# Side-chain replacements in an antibody Fv against CsbD

A helical leucine, flanked by the antibody's heavy-chain loops, marks the binding site on the target, general stress protein CsbD from Chitinophagaceae.

Target sequence: MTNENVKPATAPTPFKVKGDWSIQSDKLKAKFPTLTDDDLKFETGKEAELLGKVGKRLNKNLLETTAILEKEIY

Starting Fv: VH: QVQLVQSGAEVKKPGSSVKVSCKASGGTFRDYIISWVRQAPGQGLEWMGGIVRLIDLINYAQKFQGRVTITADESTSTAYMELSSLRSEDTAVYYCARADVSDHSYAMDVWGKGTTVTVSS VL: QSVLTQPPSVSAAPGQKVTISCSGSSSNIGGNSVSWYQQLPGTAPKLLIYDNNKRPSGIPDRFSGSKSGTSATLGITGLQTGDEADYYCGTDLGGNGVDQVFGGGTKLTVL

Backbone model:
Amino acid sequence: MTNENVKPATAPTPFKVKGDWSIQSDKLKAKFPTLTDDDLKFETGKEAELLGKVGKRLNKNLLETTAILEKEIY
Amino acid sequence: QVQLVQSGAEVKKPGSSVKVSCKASGGTFRDYIISWVRQAPGQGLEWMGGIVRLIDLINYAQKFQGRVTITADESTSTAYMELSSLRSEDTAVYYCARADVSDHSYAMDVWGKGTTVTVSS
Amino acid sequence: QSVLTQPPSVSAAPGQKVTISCSGSSSNIGGNSVSWYQQLPGTAPKLLIYDNNKRPSGIPDRFSGSKSGTSATLGITGLQTGDEADYYCGTDLGGNGVDQVFGGGTKLTVL
């Protein structure tokens, strides 16, 4: 079932990790308990690796994974 | 019905640069993962890098890091690959190919016809 | 040298069956979907198999794919002379669509 709160179709914005990643990664682990510390290991500029690891762990494609992370970070 | 149309063949001198274009028609360009794949004469396929405009994500194979620049212009649905400091070993056919961010498989299901780049003195 | 290993060549007679292997590791084939590409002489590659065993529209069912552990296999039955081509396996190293790798390729000869 589609989420009624899905953002309007607009020009895409770059996915970037914002804020305090240690806090944000803890929130992600709480909401998605199958995520590991290694899945959430992040260095600035390596968003592709993060998206790949999280998407694989959660069995989500790139579009879905980006939406999940944006919802929890932004 | 998606098609990828690539720019024409290039003859270049060592030390110069080449910029190859790949225009997509059909579909939603921002959802495409555009990869660049080269093939030297008699050799196999070699992935060089890729770009997806939806999230402004660009990645390069380690072998080409520092020499390749991949860009895209969503308004013209065109991706570009620029390879600098050309050597004779860069003589190859350069393909663009696409996958879709909404698939669980990132298989390259549409390919351009290739752009032959010849690097010679 | 590719991290995905394919035999350099295989051959079989028209009407026969052939398999082409693609060997990798837990970090590539073991954790990710496998695709197969056909490259006829003088042409661009064409997707034959995606997501381990699925065929795009227009690919006949005599082409099949499978994956077990860290290995994948392309099967071709009812071989035709038009199947003479190079065949490549591919997978995504990072699970993100922008970290792809190909096998070294296998030349199929139909004798």
């Amino acid at each position: 079932m589609t989420n009624e709160n899905v953002k309007p179709a607009t020009a895409p914005t770059p996915f970037k990790v914002k804020g305090d990643w240690s806090i944000q990664s803890d929130k992600l682990k709480a909401k998605f308990p199958t995520l590991t510390d290694d899945d959430l290991k992040f260095e600035t500029g390596k968003e592709a690796e993060l998206l790949g690891k999280v998407g694989k762990r959660l069995n989500k494609n790139l579009l879905e994974t980006t939406a999940i992370l944006e919802k929890e970070i932004y | 019905q998606v098609q990828l149309v690539q720019s024409g063949a290039e003859v270049k001198k060592p030390g110069s640069s080449v910029k190859v274009s790949c225009k997509a028609s059909g579909g939603t360009f921002r959802d495409y993962i555009i990869s660049w794949v080269r093939q030297a004469p008699g050799q196999g396929l070699e992935w060089m890098g890729g770009i997806v405009r939806l999230i402004d994500l660009i990645n390069y194979a380690q072998k080409f890091q520092g020499r390749v620049t991949i860009t895209a212009d969503e308004s013209t649905s065109t991706a570009y690959m620029e390879l600098s400091s050309l050597r004779s070993e860069d003589t190859a056919v350069y393909y663009c190919a696409r996958a879709d961010v909404s698939d669980h498989s990132y298989a390259m299901d549409v390919w351009g016809k290739g752009t032959t780049v010849t690097v010679s003195s | 040298q590719s991290v995905l290993t394919q035999p350099p060549s295989v051959s079989a007679a028209p009407g026969q069956k052939v398999t082409i292997s693609c060997s990798g590791s837990s970090s590539n084939i073991g954790g990710n979907s496998v695709s197969w590409y056909q490259q006829l002489p003088g042409t661009a590659p064409k997707l034959l198999i995606y997501d381990n065993n699925k065929r795009p529209s227009g690919i006949p069912d005599r082409f099949s794919g499978s994956k077990s552990g860290t290995s994948a296999t392309l099967g071709i039955t009812g071989l035709q002379t038009g199947d003479e081509a190079d065949y490549y396996c591919g997978t995504d190293l990072g699970g993100n669509g922008v970290d792809q790798v190909f096998g070294g390729g296998t030349k199929l000869t139909v004798l």

All structures and binding effects here are computed from models, not measured. The prefixes H: and L: denote the binder's heavy and light chains, and unprefixed residues belong to the target. Numbering is sequential along each chain. The starting Fv is the first running best.

## Trial 1: H:L54I and H:Y106L

Against the running best, the H:L54I/H:Y106L variant loses heavily on predicted affinity. Originally, H:Leu54 in CDR-H2 rests against Pro12 and Leu63, while H:Tyr106 in CDR-H3 packs against Leu62 and hydrogen-bonds to its backbone. Leucine lacks tyrosine's hydroxyl, which may matter, but the variant cannot be placed reliably and neither replacement is isolated.

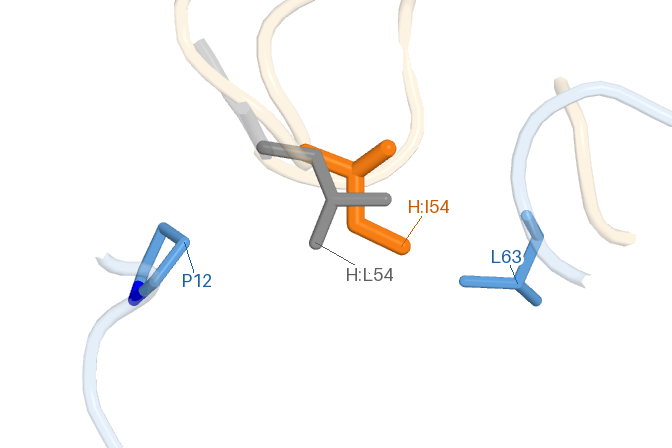
H:L54I overlaid on the earlier pose, with the old side chain gray, the new one orange, and target residues Pro12 and Leu63 blue. The close-ups each come from a single predicted structure, whose polar contacts are dashed; the description keeps to bonds found in a majority of the models.

## Trial 2: H:I55L

H:I55L leaves modelled target engagement comparable to the running best. The leucine keeps isoleucine's contacts with Leu62 and Thr66 and also reaches Leu51, suggesting that either aliphatic shape fits. Isoleucine stays.

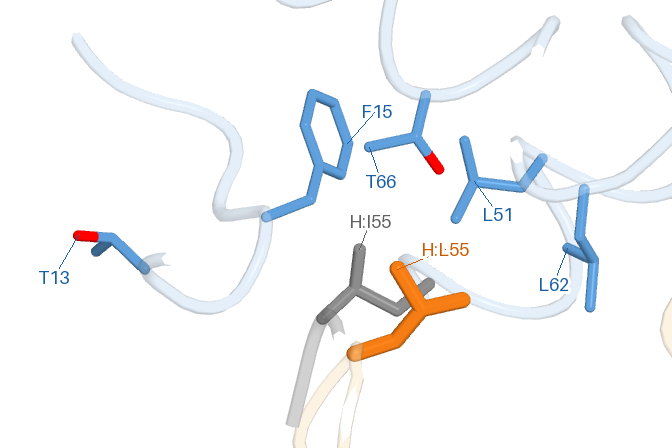
H:I55L near Leu51, Leu62 and Thr66.

## Trial 3: L:L93D and L:G94N

With L:L93D and L:G94N in place, the binder is predicted to underperform the running best. In CDR-L3, L:Leu93 grazes Lys56, and L:Gly94 grazes Gly52 and Lys53. The variant's pose is uncertain, and these faint contacts do not explain the loss.

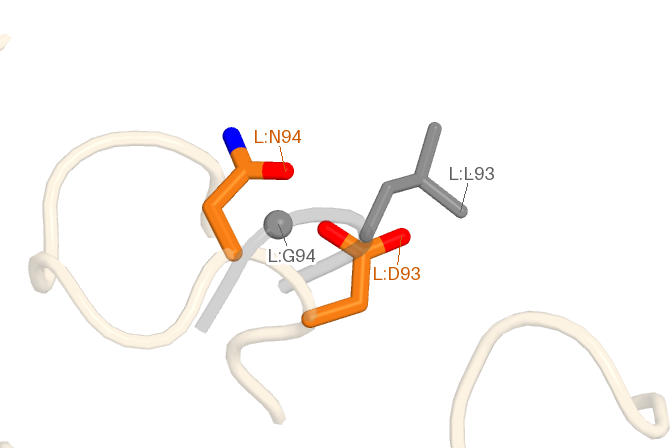
L:L93D and L:G94N, with no target residue close enough to draw.

## Trial 4: H:H104N

For H:H104N, the predicted outcome is essentially unchanged affinity. Histidine lies against Lys60 and Asn61 in a target loop, whereas the smaller asparagine only brushes Asn61. The ring's packing seems to add little, although histidine is retained.

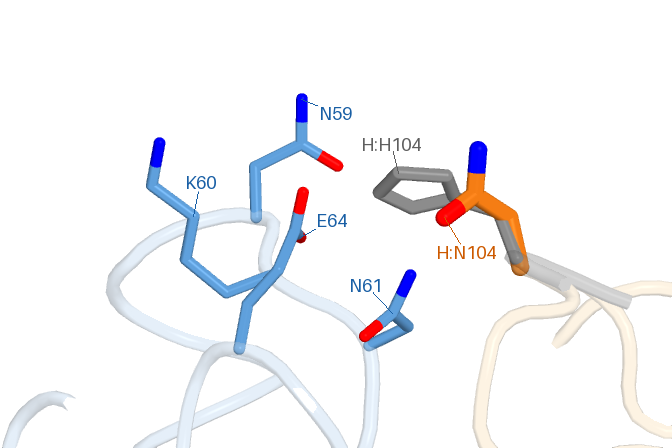
H:H104N beside Asn59, Lys60 and Asn61.

## Trial 5: H:D103K

When H:D103K is applied, predicted binding persists about unchanged. Either side chain only skims Asn61, which may explain why a charge reversal is tolerated. It is not carried forward.

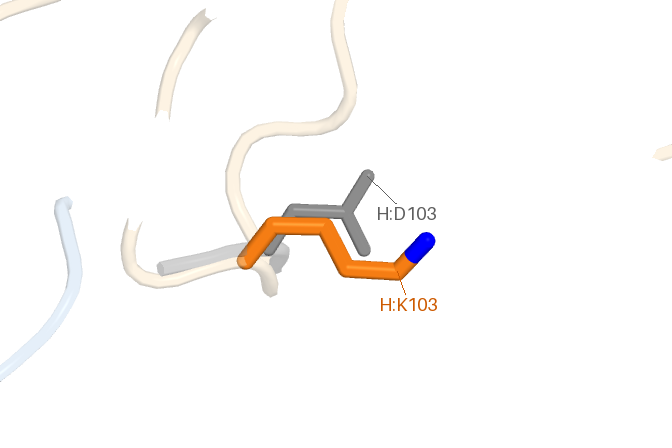
H:D103K, with no target residue within drawing range.

## Trial 6: H:S102K and H:H104K

Given H:S102K and H:H104K, the binder is expected to bind better, and it becomes the running best. H:Lys102 keeps the backbone hydrogen bond to Asn61 and adds packing against Leu63. H:Lys104 extends histidine's contacts with Lys60 and Asn61 to Asn59.

Lysine's long methylene chain plausibly covers more of this surface, outweighing a lost backbone bond between H:Val101 and Leu63. The credit cannot be divided between the replacements.

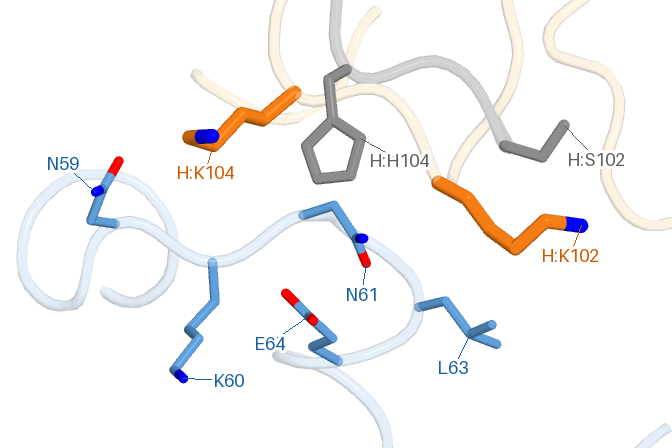
H:S102K and H:H104K with Asn59, Lys60, Asn61 and Leu63.

## Trial 7: H:I55L

Against the new running best, the H:I55L variant roughly ties on predicted affinity and is not kept. Here isoleucine touches Leu51, Leu62 and Thr66, and leucine gives up Leu51. This reverses the change in trial 2, so that contact alone appears to matter little.

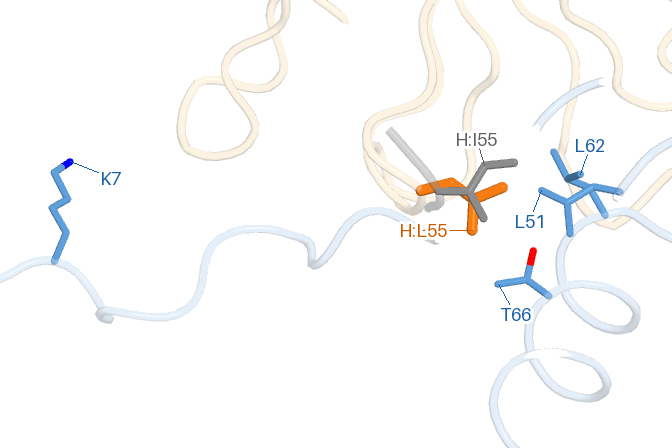
H:I55L among Lys7, Leu51, Leu62 and Thr66.

## Trial 8: H:D31W, H:I55L and H:V101S

Together, H:D31W, H:I55L and H:V101S give computed engagement comparable to the running best, which stands. In CDR-H1, tryptophan reaches Pro12 and Leu63, where aspartate has no lasting contact. H:Leu55 trades Thr66 for Ala48. H:Ser101 keeps valine's packing and backbone bond with Leu62 and adds a backbone bond with Leu63. The added contacts bring no evident net benefit.

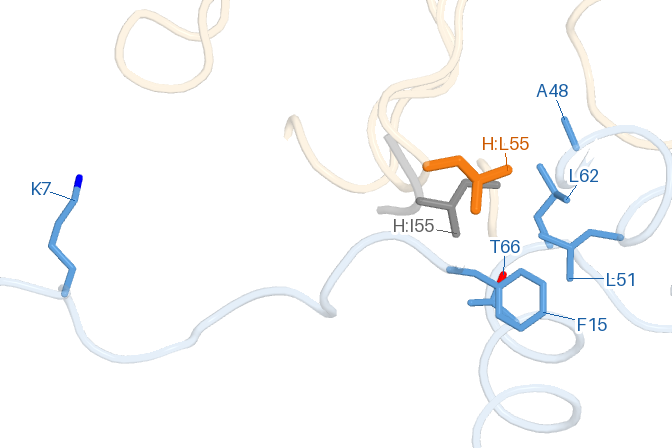
H:I55L with Ala48, Leu51, Leu62 and Thr66.

## Trial 9: H:D31W, H:I55L and H:D109H

With H:D31W, H:I55L and H:D109H in place, the binder is predicted to outperform the running best, and all are carried forward. Heavy-chain positions 31 and 109 make no persistent target contact before or after, while H:Leu55 keeps Leu62 and Thr66 but loses Leu51. The contacts do not explain the gain. Trial 8 differs at both H:101 and H:109, so it does not isolate the histidine.

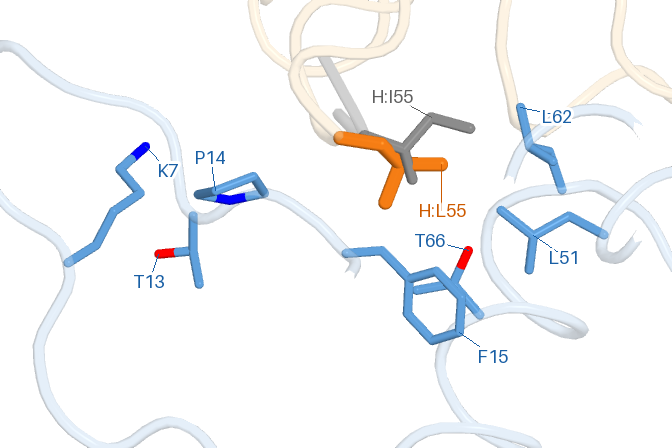
H:I55L near Phe15, Leu51, Leu62 and Thr66.

## Trial 10: H:V52Y, H:K104S and L:N32E

For H:V52Y, H:K104S and L:N32E, the prediction is a large loss of affinity. Beforehand, H:Val52 touches Leu62, H:Lys104 hydrogen-bonds to Asn59 and lies against Asn61, and L:Asn32 hydrogen-bonds to Lys56. Tyrosine may crowd Leu62 and serine may fall short of Asn59, but no dependable pose is available to check either idea.

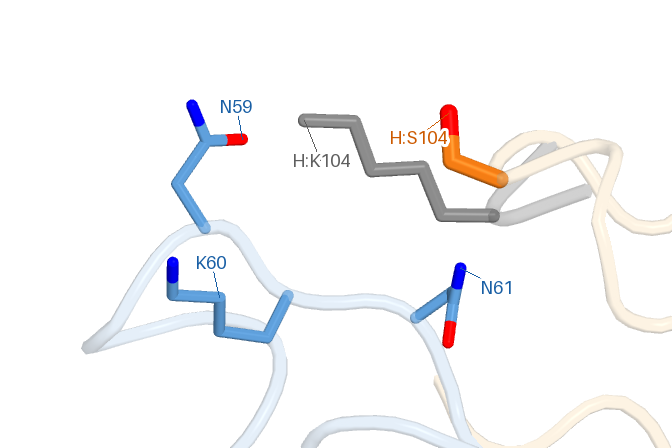
H:K104S overlaid on the earlier pose, beside Asn59, Lys60 and Asn61.

## Trial 11: H:L55Y, L:L93F and L:N96Y

When H:L55Y, L:L93F and L:N96Y are applied, binding is expected to weaken. H:Tyr55 stays against Leu62 but exchanges packing with Thr66 for a hydrogen bond. L:Phe93 preserves the backbone bond to Lys56, while L:Tyr96 touches Ala48 without asparagine's bond to its backbone. The binder shifts and H:Val52 leaves Leu62, suggesting that the combined aromatic bulk fits poorly.

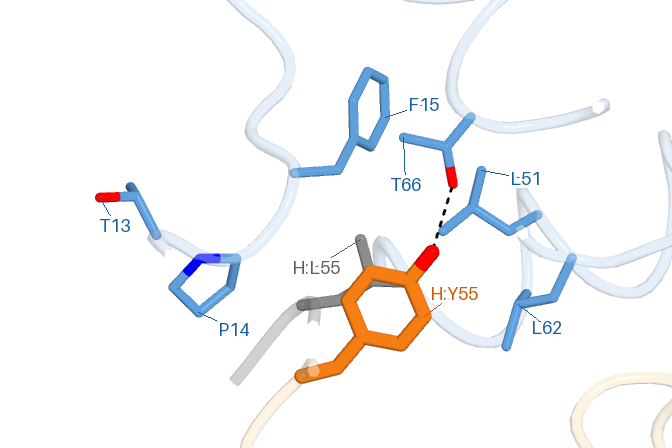
H:L55Y near Leu51, Leu62 and Thr66.

## Trial 12: H:V101Y

Given H:V101Y alone, the binder is predicted to bind far worse. Valine sits against Leu62 while its backbone hydrogen-bonds to those of Leu62 and Leu63. The variant has no trustworthy pose. Since serine is tolerated in trial 8, tyrosine is probably too large for this close backbone approach.

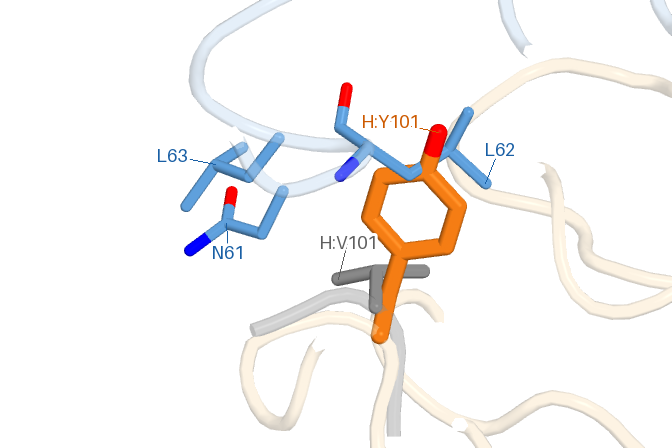
H:V101Y overlaid on the earlier pose, with Asn61, Leu62 and Leu63.

## Trial 13: H:D56G, H:Y106H and L:G31D

Against the running best, the H:D56G/H:Y106H/L:G31D variant loses on predicted affinity. Glycine gives up H:Asp56's packing against Pro14. H:His106 only brushes Leu62, apparently too short to make tyrosine's hydrogen bond. Position L:31 remains marginal to Lys56. Elsewhere, H:Leu55 gains Phe15 and H:Lys104 loses its packing with Asn59. Any of the lost contacts could contribute.

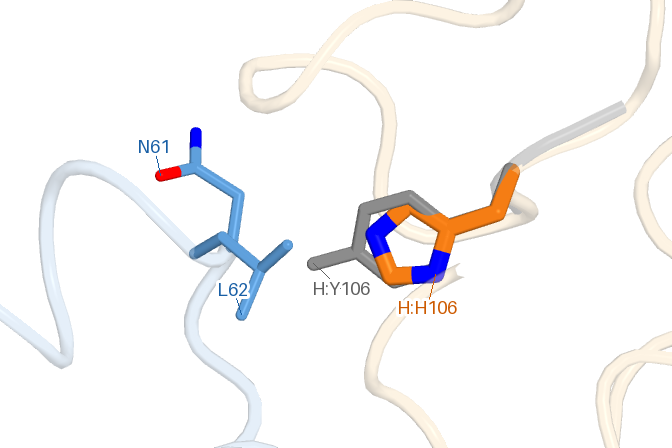
H:Y106H beside Asn61 and Leu62.

## Trial 14: H:D56G, L:G31R and L:N32R

H:D56G, L:G31R and L:N32R reduce modelled engagement relative to the running best. Contact with Pro14 fades, and H:Lys104 again loses packing with Asn59. In CDR-L1, L:Arg31 gains a backbone hydrogen bond to Lys56, but L:Arg32 forfeits asparagine's bond to it. Arginines may be unwelcome beside this lysine. H:D56G, shared with trial 13, is also suspect but untested alone.

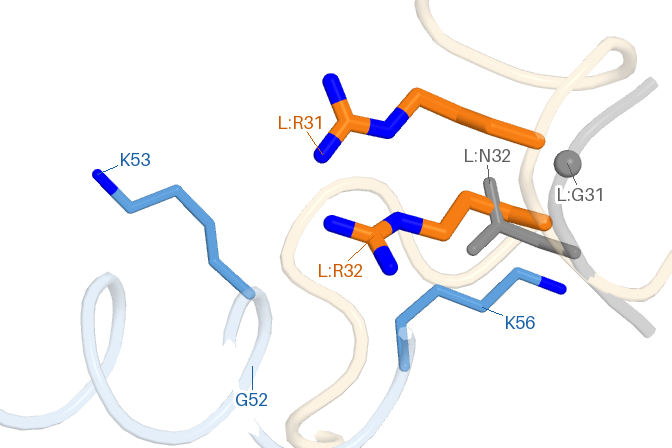
L:G31R and L:N32R with Gly52, Lys53 and Lys56.

## Trial 15: H:L57N

With H:L57N in place, the binder is predicted to outperform the running best, and the replacement is kept. Leucine only rests against Ala48, whereas asparagine also hydrogen-bonds to the backbones of Glu47 and Ala48. An amide plausibly suits this start of a helix, where backbone groups often lack partners.

Nearby, H:Leu55 moves from Leu62 and Thr66 to Ala48 and Leu51. H:Val52 leaves Leu62, and L:Asn96 now reaches it.

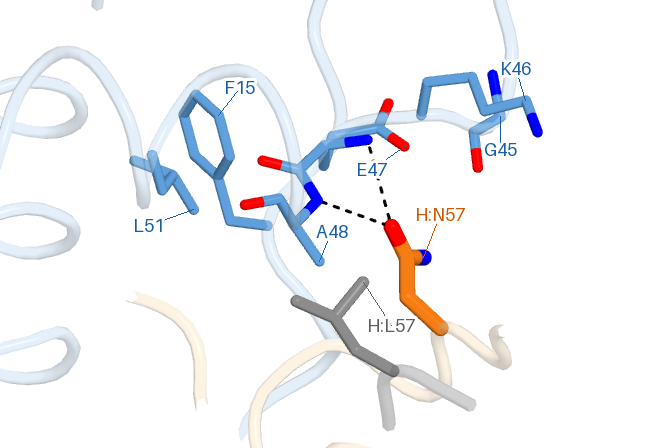
H:L57N beside Lys46, Glu47 and Ala48.

## The design with H:D31W, H:I55L, H:L57N, H:S102K, H:H104K and H:D109H

The trial 15 variant is the overall best, with a confidently modelled interface and far better predicted binding than the starting Fv.

Final Fv: VH: QVQLVQSGAEVKKPGSSVKVSCKASGGTFRWYIISWVRQAPGQGLEWMGGIVRLLDNINYAQKFQGRVTITADESTSTAYMELSSLRSEDTAVYYCARADVKDKSYAMHVWGKGTTVTVSS VL: QSVLTQPPSVSAAPGQKVTISCSGSSSNIGGNSVSWYQQLPGTAPKLLIYDNNKRPSGIPDRFSGSKSGTSATLGITGLQTGDEADYYCGTDLGGNGVDQVFGGGTKLTVL

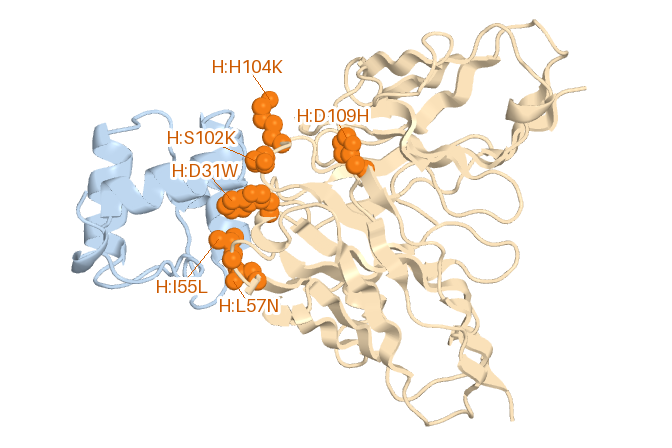
The final complex, with the target pale blue, the binder pale orange and replaced side chains as orange spheres.

The predictions favor a binder that grips both the side chains and the backbone around Leu62 and Leu63. In CDR-H3, that means a compact residue at H:101, tyrosine at H:106, and the lysine pair at H:102 and H:104 spanning Asn59 to Leu63. H:Leu54 and, in the final model, H:Trp31 cover Leu63, while H:55 accepts leucine or isoleucine.

Around this core, the models favor asparagines at H:57 and L:96 for the backbone near Ala48, and at L:32 for Lys56, with H:Asp56 against Pro14. They most clearly disfavor tyrosine at H:101. On the weaker evidence of combined replacements, they also disfavor shortening H:Tyr106, removing the H:Asp56 side chain, adding aromatic bulk near Leu62 and Ala48, and placing charges in the light-chain loops facing Lys56.